A phenylalanine on one of the target's helices, with two more phenylalanines close by, is the most distinctive residue of this site. Around that aromatic patch lie methionines and many charged side chains. The target is a trigger factor C-terminal domain-containing protein from Coriobacteriia, possibly just one domain of it, and the binder is an 84-residue minibinder.

Target sequence: MIDESTWRAYVASYDIEVPEESVAREYEMVRADMKHRMMYAQMSGGETHVFPDQELAEMEDELREAAAFEAKEPLVLRDLTKKLDVTVAPEELLAEAEAMAKRQGTTVGEIKRFFGDDLAFLERDVRENKIREWACEQ

Starting binder: DEFDLDDELEPLSPEFDGEVKRAFRRRVRALPYSWRRRLLTRLRELRERVKDPEEWQVAFKIVLDEYVERDKDFGRYFDRILAR

Folding the sequences together gives this model.
Amino acid sequence: MIDESTWRAYVASYDIEVPEESVAREYEMVRADMKHRMMYAQMSGGETHVFPDQELAEMEDELREAAAFEAKEPLVLRDLTKKLDVTVAPEELLAEAEAMAKRQGTTVGEIKRFFGDDLAFLERDVRENKIREWACEQ
Amino acid sequence: DEFDLDDELEPLSPEFDGEVKRAFRRRVRALPYSWRRRLLTRLRELRERVKDPEEWQVAFKIVLDEYVERDKDFGRYFDRILAR
């Protein structure tokens, strides 16, 4: 089981260089997403957001933290993939497809139709989960 | 140059039925930001494999449902940080 808080802390402390431009791009995206959520909530008759730009400024640190995570996480996963030499066996891919089919109320055959007869599309998902589980145990 | 989730989803759902499209977008919008980013990345990649519109709608739903279940497992950590 992956604890998201533990994973995020691992990523934050990982010693790897993150381009400032990447963080800046992620900041603009997360800020825009939050603004859109405020506008959607207001149009739906929920919360009122009279000064959305001021509200966004008040959460600047939170937006910066979210952006830093989004920019850094893929670099950490890529680095750990190489460092740990993580591999995924065909039986692990099949086990994931079987679990997925059960959750979806469908068959492994349907899962293979979309994700490949060898389930290659799922390889990255299974690999990254193994990495995150490993990281959370450190 | 503002990010808009509907603009990101439109290329992935151009032929969806209007009710289905609205339902999917509502479910995507409800996900924490980090999970929406992961979902969009995976959907773009899957789109390269699944070209038939009817098959794509099924595949899209499978992937979306997997993210909704994973969100239940992780909780809504990002939304608690970013919520007001």
């Amino acid at each position: 089981m992956i604890d998201e808080s533990t994973w995020r802390a691992y990523v934050a402390s990982y010693d790897i260089e993150v381009p400032e431009e990447s963080v800046a791009r992620e900041y603009e995206m997360v800020r825009a997403d939050m603004k859109h959520r405020m506008m959607y909530a207001q149009m739906s008759g929920g919360e009122t957001h009279v000064f959305p730009d001021q509200e966004l400024a008040e959460m600047e640190d939170e937006l910066r933290e979210a952006a830093a995570f989004e920019a850094k996480e893929p670099l950490v996963l890529r680095d750990l993939t190489k460092k740990l030499d993580v591999t995924v066996a065909p039986e692990e891919l099949l086990a994931e497809a079987e679990a997925m089919a059960k959750r979806q109320g469908t068959t492994v055959g349907e899962i293979k139709r979309f994700f490949g007869d060898d389930l290659a599309f799922l390889e990255r998902d299974v690999r990254e989960n193994k990495i995150r589980e490993w990281a959370c145990e450190q | 140059d503002e990010f808009d989730l509907d603009d990101e989803l439109e290329p992935l759902s151009p032929e969806f039925d209007g009710e289905v499209k609205r339902a999917f977008r509502r479910r995507v919008r409800a996900l924490p930001y980090s999970w929406r980013r992961r979902l969009l990345t995976r959907l773009r990649e899957l789109r390269e494999r699944v070209k038939d519109p009817e098959e794509w709608q099924v595949a899209f739903k499978i992937v979306l449902d997997e993210y909704v279940e994973r969100d239940k497992d992780f909780g809504r950590y990002f939304d608690r940080i970013l919520a007001r």

All structures here are computed, so read every effect on binding as a prediction rather than a measurement.

The binder's third and fourth helices make most of the starting contacts, meeting the target's Phe114, Phe115 and Phe121 as well as the surface around its Met29 and Met34. Each mutant is built on and compared with the template, the best design so far, and its substitutions carry forward only if it becomes the new template. Substitutions come in groups, so explanations are inferences.

Arg29→Glu + Tyr33→Phe + Glu66→Lys is predicted to weaken binding. The binder shifts, though positions 29 and 33 keep their partners. The clearest change is on helix 4, where Glu66 forms a salt bridge with target Arg103 and a hydrogen bond with target Gln104. Lysine gives up both and pairs with target Glu96, apparently a poor exchange.

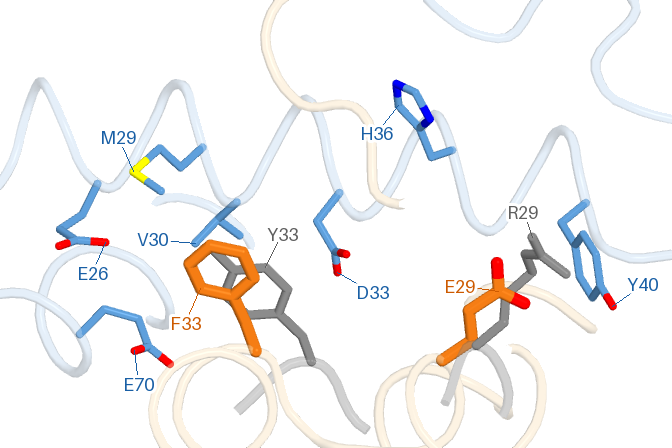
Tyr33→Phe and Arg29→Glu near target Met29, Asp33, Tyr40 and Glu70, with old side chains gray, new ones orange and target residues blue. Throughout, dashed lines are the polar contacts of just the one model drawn; only those that persist from model to model count as bonds in the text.

Leu31→Val + Val50→Ala + Phe74→Thr + Leu82→Val is predicted to weaken binding greatly. No reliable pose emerges, so the new contacts are unknown. In the template, Val50 rests on target Phe114, Phe74 on target Ile2 and Glu4, and Leu82 on target Met34 and Leu63. Shrinking all these side chains at once plausibly removes too much nonpolar packing.

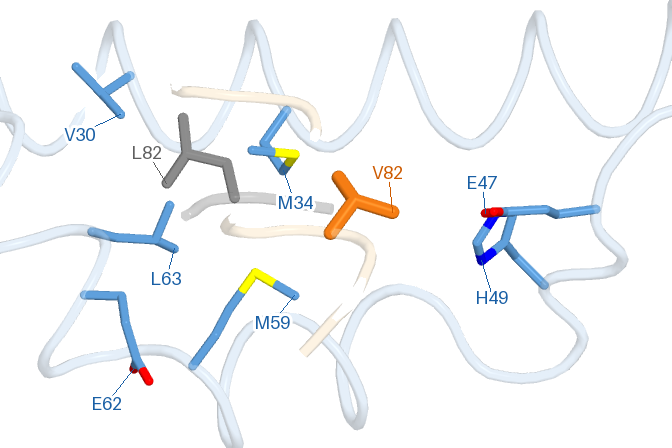
Leu82→Val with target Val30, Met34, Glu62 and Leu63.

With Phe3→Asn + Arg29→Lys + Arg38→Gly + Ala59→Gly, predicted binding weakens. The binder adopts a different pose. Position 38, on helix 3, loses its salt bridges to target Glu4 and Glu73, while positions 3 and 59 leave target Met29 and Phe114, respectively. Glycine is also a poor helix former, so both contacts and helix stability may suffer.

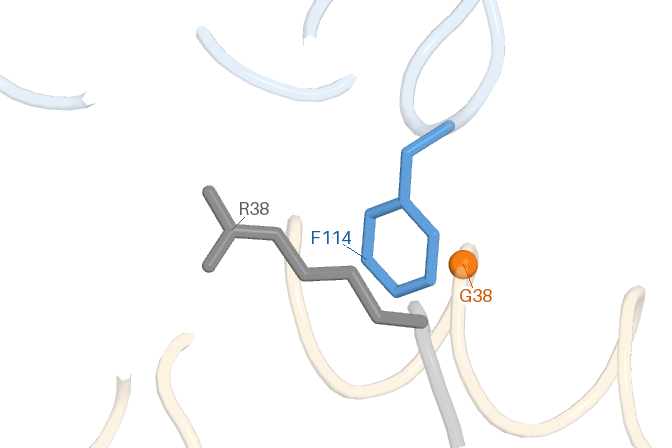
Arg38→Gly beside target Phe114, with the old binder overlaid on the new pose.

Glu2→Phe + Arg36→His + Tyr77→Ile is predicted to weaken binding. Histidine, shorter than arginine and mostly uncharged, loses the salt bridge from helix 3 to target Asp33. On helix 4, Tyr77 lies against target Glu4 and Arg8, whereas isoleucine only grazes the arginine. The pose shifts, and Phe2 finds no lasting partner to offset these losses.

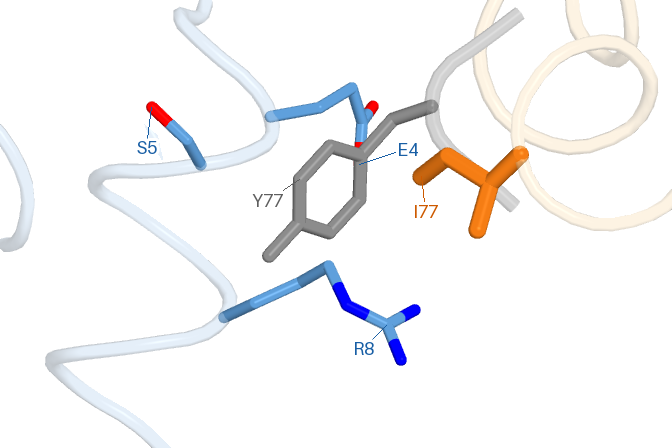
Tyr77→Ile with target Glu4, Ser5 and Arg8.

Arg29→Lys + Arg37→Lys + Arg38→Lys + Glu45→Ser leaves predicted binding essentially unchanged, and the template stays. In a shifted pose, Lys37 pairs with target Glu26 and Glu70, and Lys38 with target Glu73, suggesting that either basic side chain can serve this acidic patch. Ser45 loses the salt bridge to target Arg124 but still touches target Phe121.

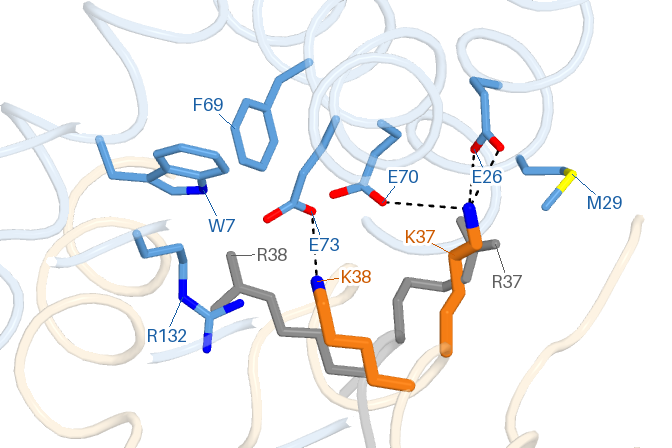
Arg38→Lys and Arg37→Lys with target Glu26, Glu70 and Glu73.

Glu55→Asp + Asp71→Tyr + Leu82→Trp is predicted to strengthen binding, and this mutant becomes the template. Asp55 preserves the contacts with target Arg113 and Phe114, and Tyr71 has no steady partner. Near the end of helix 4, Trp82 keeps leucine's contact with target Met34 but trades Glu62, Leu63 and Ala66 for the target's Asp33 and Arg37. Its broad ring suits the flexible methionine and arginine side chains, and binder Ile81 now reaches Met34 too. Tryptophan is a plausible source of the gain, though it is not tested alone.

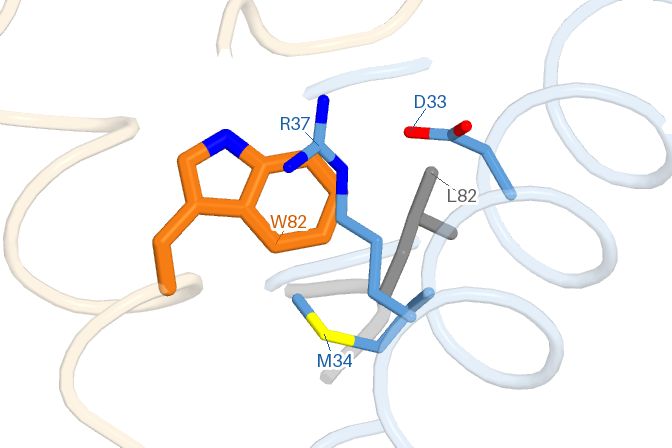
Leu82→Trp with target Asp33, Met34 and Arg37, the old binder overlaid on the new pose.

Ala30→Trp + Arg37→Lys + Val50→Met is predicted to weaken binding. The substituted positions offer little explanation: Trp30 keeps a backbone hydrogen bond to target Arg37, Lys37 still pairs with target Glu26 and Glu70, and Met50 still touches target Phe114. Packing is lost elsewhere, against target Ile2, Arg8 and Phe121, so the added bulk may disturb the fit indirectly.

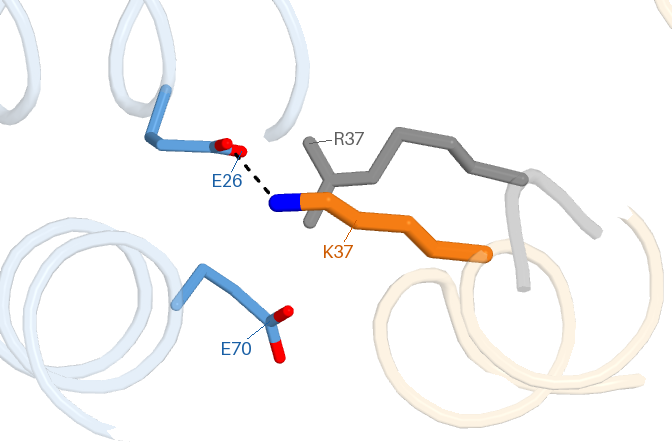
Arg37→Lys with target Glu26 and Glu70.

For Leu31→Ala + Pro32→Ala + Glu45→Ala + Glu66→Ser, the prediction is much weaker binding. Ala45 cannot pair with target Arg124, and the short Ser66 loses target Met100 and Gln104 and scarcely reaches Arg103. Because the Arg124 bridge disappears with little net effect in the earlier Ser45 mutant, position 66 is the stronger suspect. Binder residues 31 and 32 hardly touch the target, but may shape the loop before helix 3.

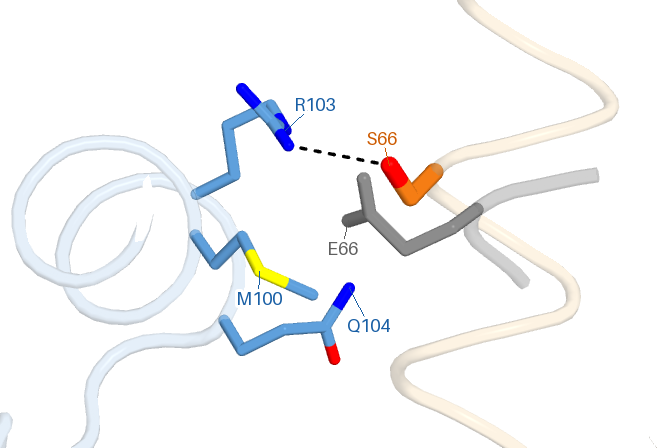
Glu66→Ser with target Met100, Arg103 and Gln104.

Glu2→Ala + Arg36→Ile + Arg38→Ala + Arg42→Tyr is predicted to weaken binding sharply. Helix 3 loses the salt bridges from Arg36 to target Asp33, from Arg38 to target Glu70 and Glu73, and from Arg42 to target Asp125, and the pose shifts. Tyr42 does settle against target Phe115 and Phe121, but aromatic packing seems unable to replace so much charge pairing.

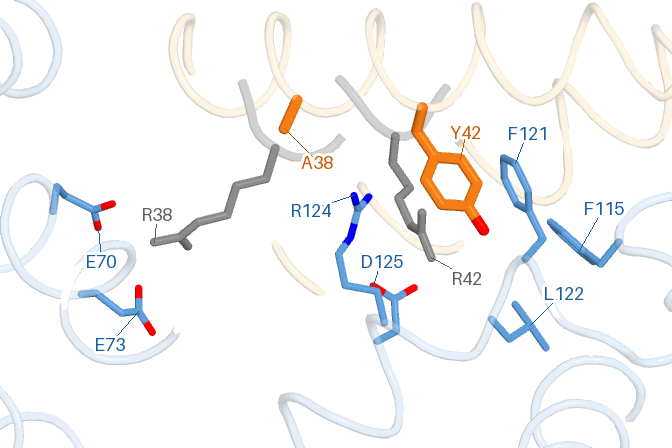
Arg42→Tyr and Arg38→Ala with target Glu70, Glu73, Phe115, Phe121 and Asp125.

Leu31→Ile + Arg42→Gln + Ile62→Val is predicted to weaken binding severely. The model cannot place this mutant with confidence, leaving only the old contacts as a guide. Arg42 lies along target Phe121, hydrogen-bonds to its backbone and pairs with target Asp125, a combination that neutral glutamine cannot fully supply. Valine also trims the helix 4 side chain that meets target Met100, Gln104 and Phe114.

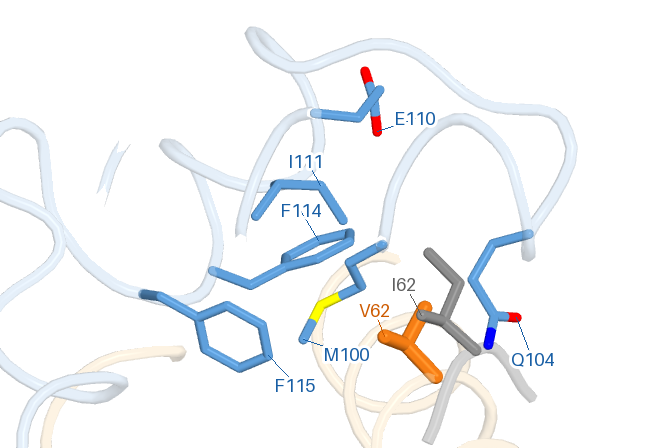
Ile62→Val with target Met100, Gln104, Phe114 and Phe115.

Weaker binding is predicted for Arg42→Ser + Val50→Ala + Arg84→Tyr. Ser42 only brushes arginine's former partners, and Ala50, in the loop after helix 3, lets go of target Phe114. At the binder's C-terminus, Tyr84 gains broad packing that includes target Met34, Met38 and Met59. That gain appears insufficient to offset the losses at the aromatic patch.

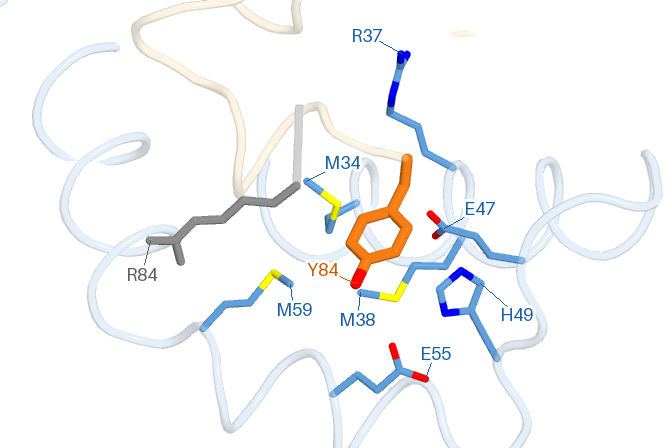
Arg84→Tyr with target Met34, Arg37, Met38 and Met59, the old binder overlaid on the new pose.

Arg36→Tyr + Arg37→Ala + Glu66→Gln + Tyr77→Phe is predicted to weaken binding by a wide margin. Positions 36 and 37 lose their salt bridges to target Asp33, Glu26 and Glu70. Gln66, glutamate's size but uncharged, leaves target Arg103 for a hydrogen bond with target Asp125. Phe77 retains target Arg8 but loses Glu65 and Ala66. Removing charge pairs from both helices is the likeliest cost.

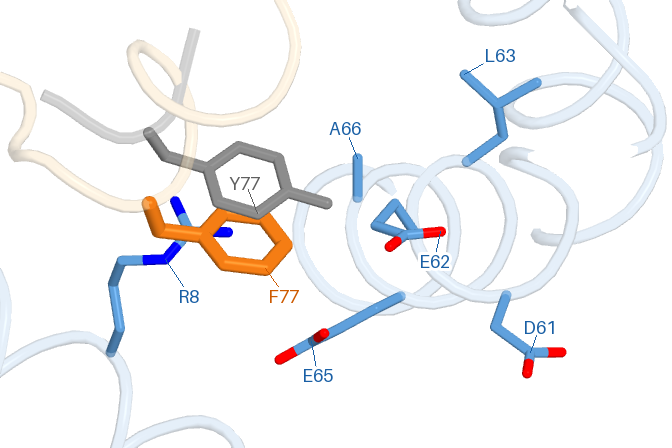
Tyr77→Phe with target Arg8, Glu65 and Ala66.

Arg42→Val + Glu66→Asp + Trp82→Asn is predicted to weaken binding. Val42 still touches target Phe121 but makes neither of arginine's polar bonds. Asp66 keeps the salt bridge to target Arg103 yet loses Met100 and Gln104, suggesting that length matters here as well as charge. The small, polar Asn82 gives up tryptophan's packing around target Met34.

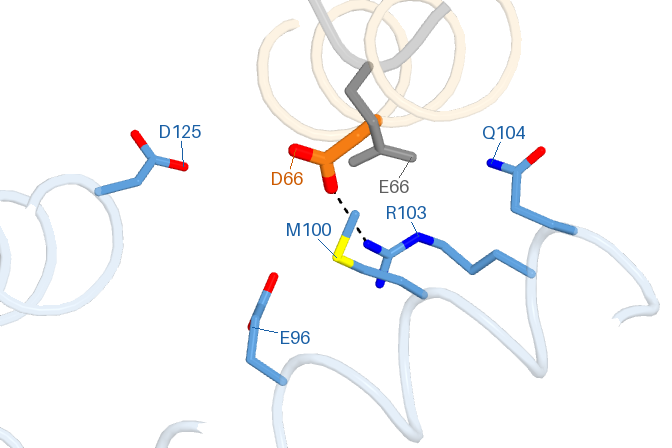
Glu66→Asp with target Glu96, Met100, Arg103 and Gln104.

Tyr33→Asn + Arg38→Asn + Arg42→Ile brings a large predicted weakening of binding. All these substitutions fall on helix 3. Asn33 keeps target Met29 but loses Val30 and Asp33, Asn38 abandons target Glu70 and Glu73, and Ile42 makes only glancing contact with target Phe121. The shorter, neutral side chains seem to loosen much of the helix, since binder Glu45 and Arg49 lose contacts too.

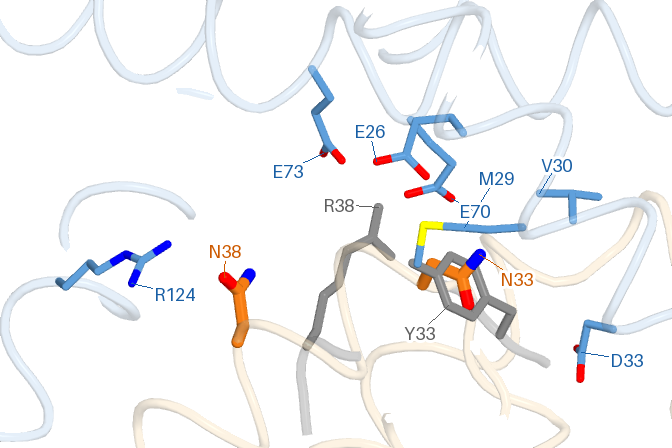
Tyr33→Asn and Arg38→Asn with target Met29, Val30, Asp33, Glu70 and Glu73.

Glu2→Pro + Arg38→Lys + Glu69→Arg + Phe74→Met is predicted to strengthen binding, so this mutant takes over as the template. Pro2, in the N-terminal loop, now packs against target Met29, and Lys38 maintains the salt bridges to target Glu70 and Glu73. On helix 4, the flexible Met74 adds target Trp7 to its contacts with Ile2 and Glu4. Arg69 lies against target Arg103 despite their like charges. Extra packing with charge pairs preserved is a reasonable explanation, but no single substitution can be credited.

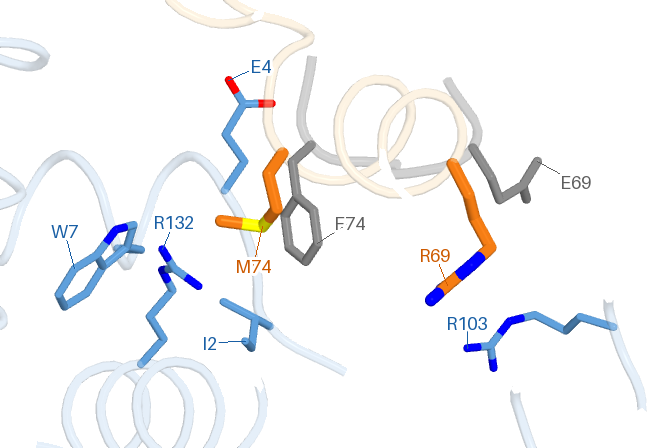
Phe74→Met and Glu69→Arg with target Ile2, Glu4, Trp7 and Arg103.

Arg29→Met + Ala30→Glu + Tyr33→Lys + Leu46→Val is predicted to weaken binding. At the end of helix 2, Met29 keeps its backbone hydrogen bond to target Arg37, while Glu30 loses its own. Lys33 retains tyrosine's partners, and Val46 still meets target Phe115 and Phe121. Elsewhere, the binder's N-terminal packing and its salt bridge to target Arg124 are reduced or lost, so the cost may be spread across the interface.

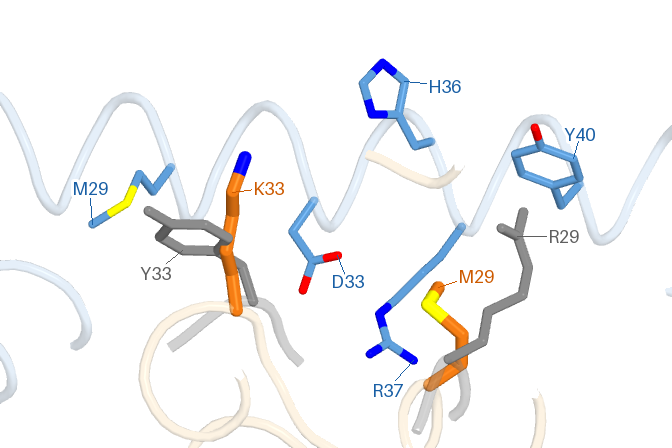
Tyr33→Lys and Arg29→Met with target Met29, Asp33 and Arg37.

With Val50→Asn + Met74→Ser + Tyr77→Leu, binding is predicted to weaken. Asn50 exchanges packing on target Phe114 for a hydrogen bond to its backbone. Ser74 loses target Ile2 and Trp7, and Leu77 keeps target Arg8 but loses Ala66 and a backbone hydrogen bond with Glu4. The new polar contacts seem a poor substitute for the lost nonpolar surface.

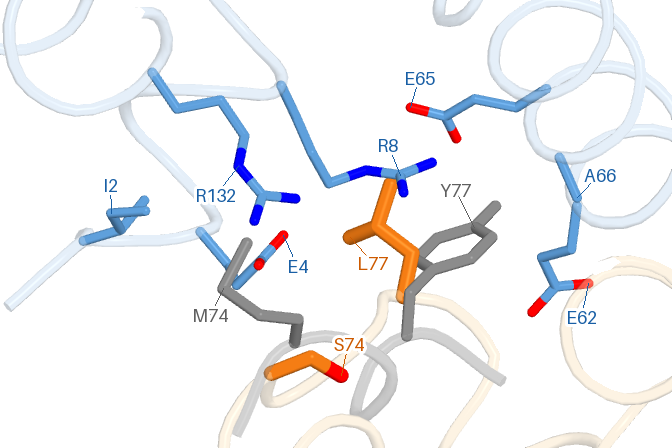
Tyr77→Leu and Met74→Ser with target Ile2, Glu4, Arg8 and Ala66.

The best design overall carries Glu2→Pro + Arg38→Lys + Glu55→Asp + Glu69→Arg + Asp71→Tyr + Phe74→Met + Leu82→Trp. It is predicted to bind far more strongly than the starting binder, with a confidently modeled interface.

Final binder: DPFDLDDELEPLSPEFDGEVKRAFRRRVRALPYSWRRKLLTRLRELRERVKDPEDWQVAFKIVLDEYVRRYKDMGRYFDRIWAR

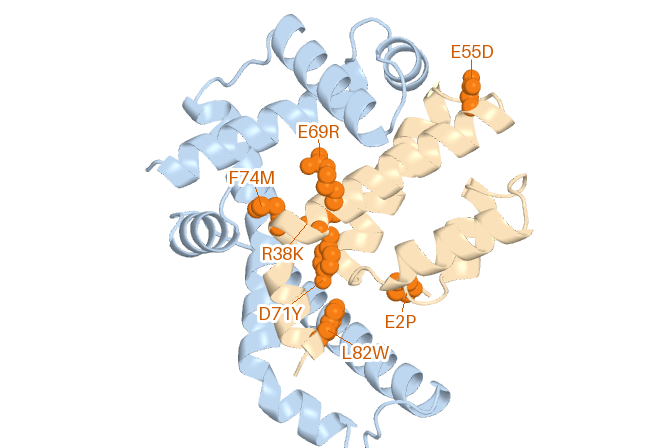
The final complex, with the target pale blue, the binder pale orange and side chains that differ from the start as orange spheres.

The predictions favor a binder whose helix 3 presents positive charges to the target's acids: Arg36 to Asp33, arginine or lysine at 37 and 38 to Glu26, Glu70 and Glu73, and Arg42 to Asp125. Every mutant replacing Arg42 is predicted to bind more weakly, as is every one replacing Glu66, though always alongside other substitutions. At 66, glutamate has both the charge and the reach for target Arg103 and Gln104.

The favored packing places binder Leu46, Val50, Ile62 and Val63 over the target's phenylalanines, Tyr33 on target Met29, Met74 against target Ile2 and Trp7, Tyr77 along target Arg8, and Trp82 on target Met34. The predictions argue against neutralizing the basic face of helix 3, changing the charge at 66, or putting small or polar side chains at 50, 74 and 82. They favor adding packing at the edges of the interface while keeping its central charge pairs and its cover over the aromatic patch.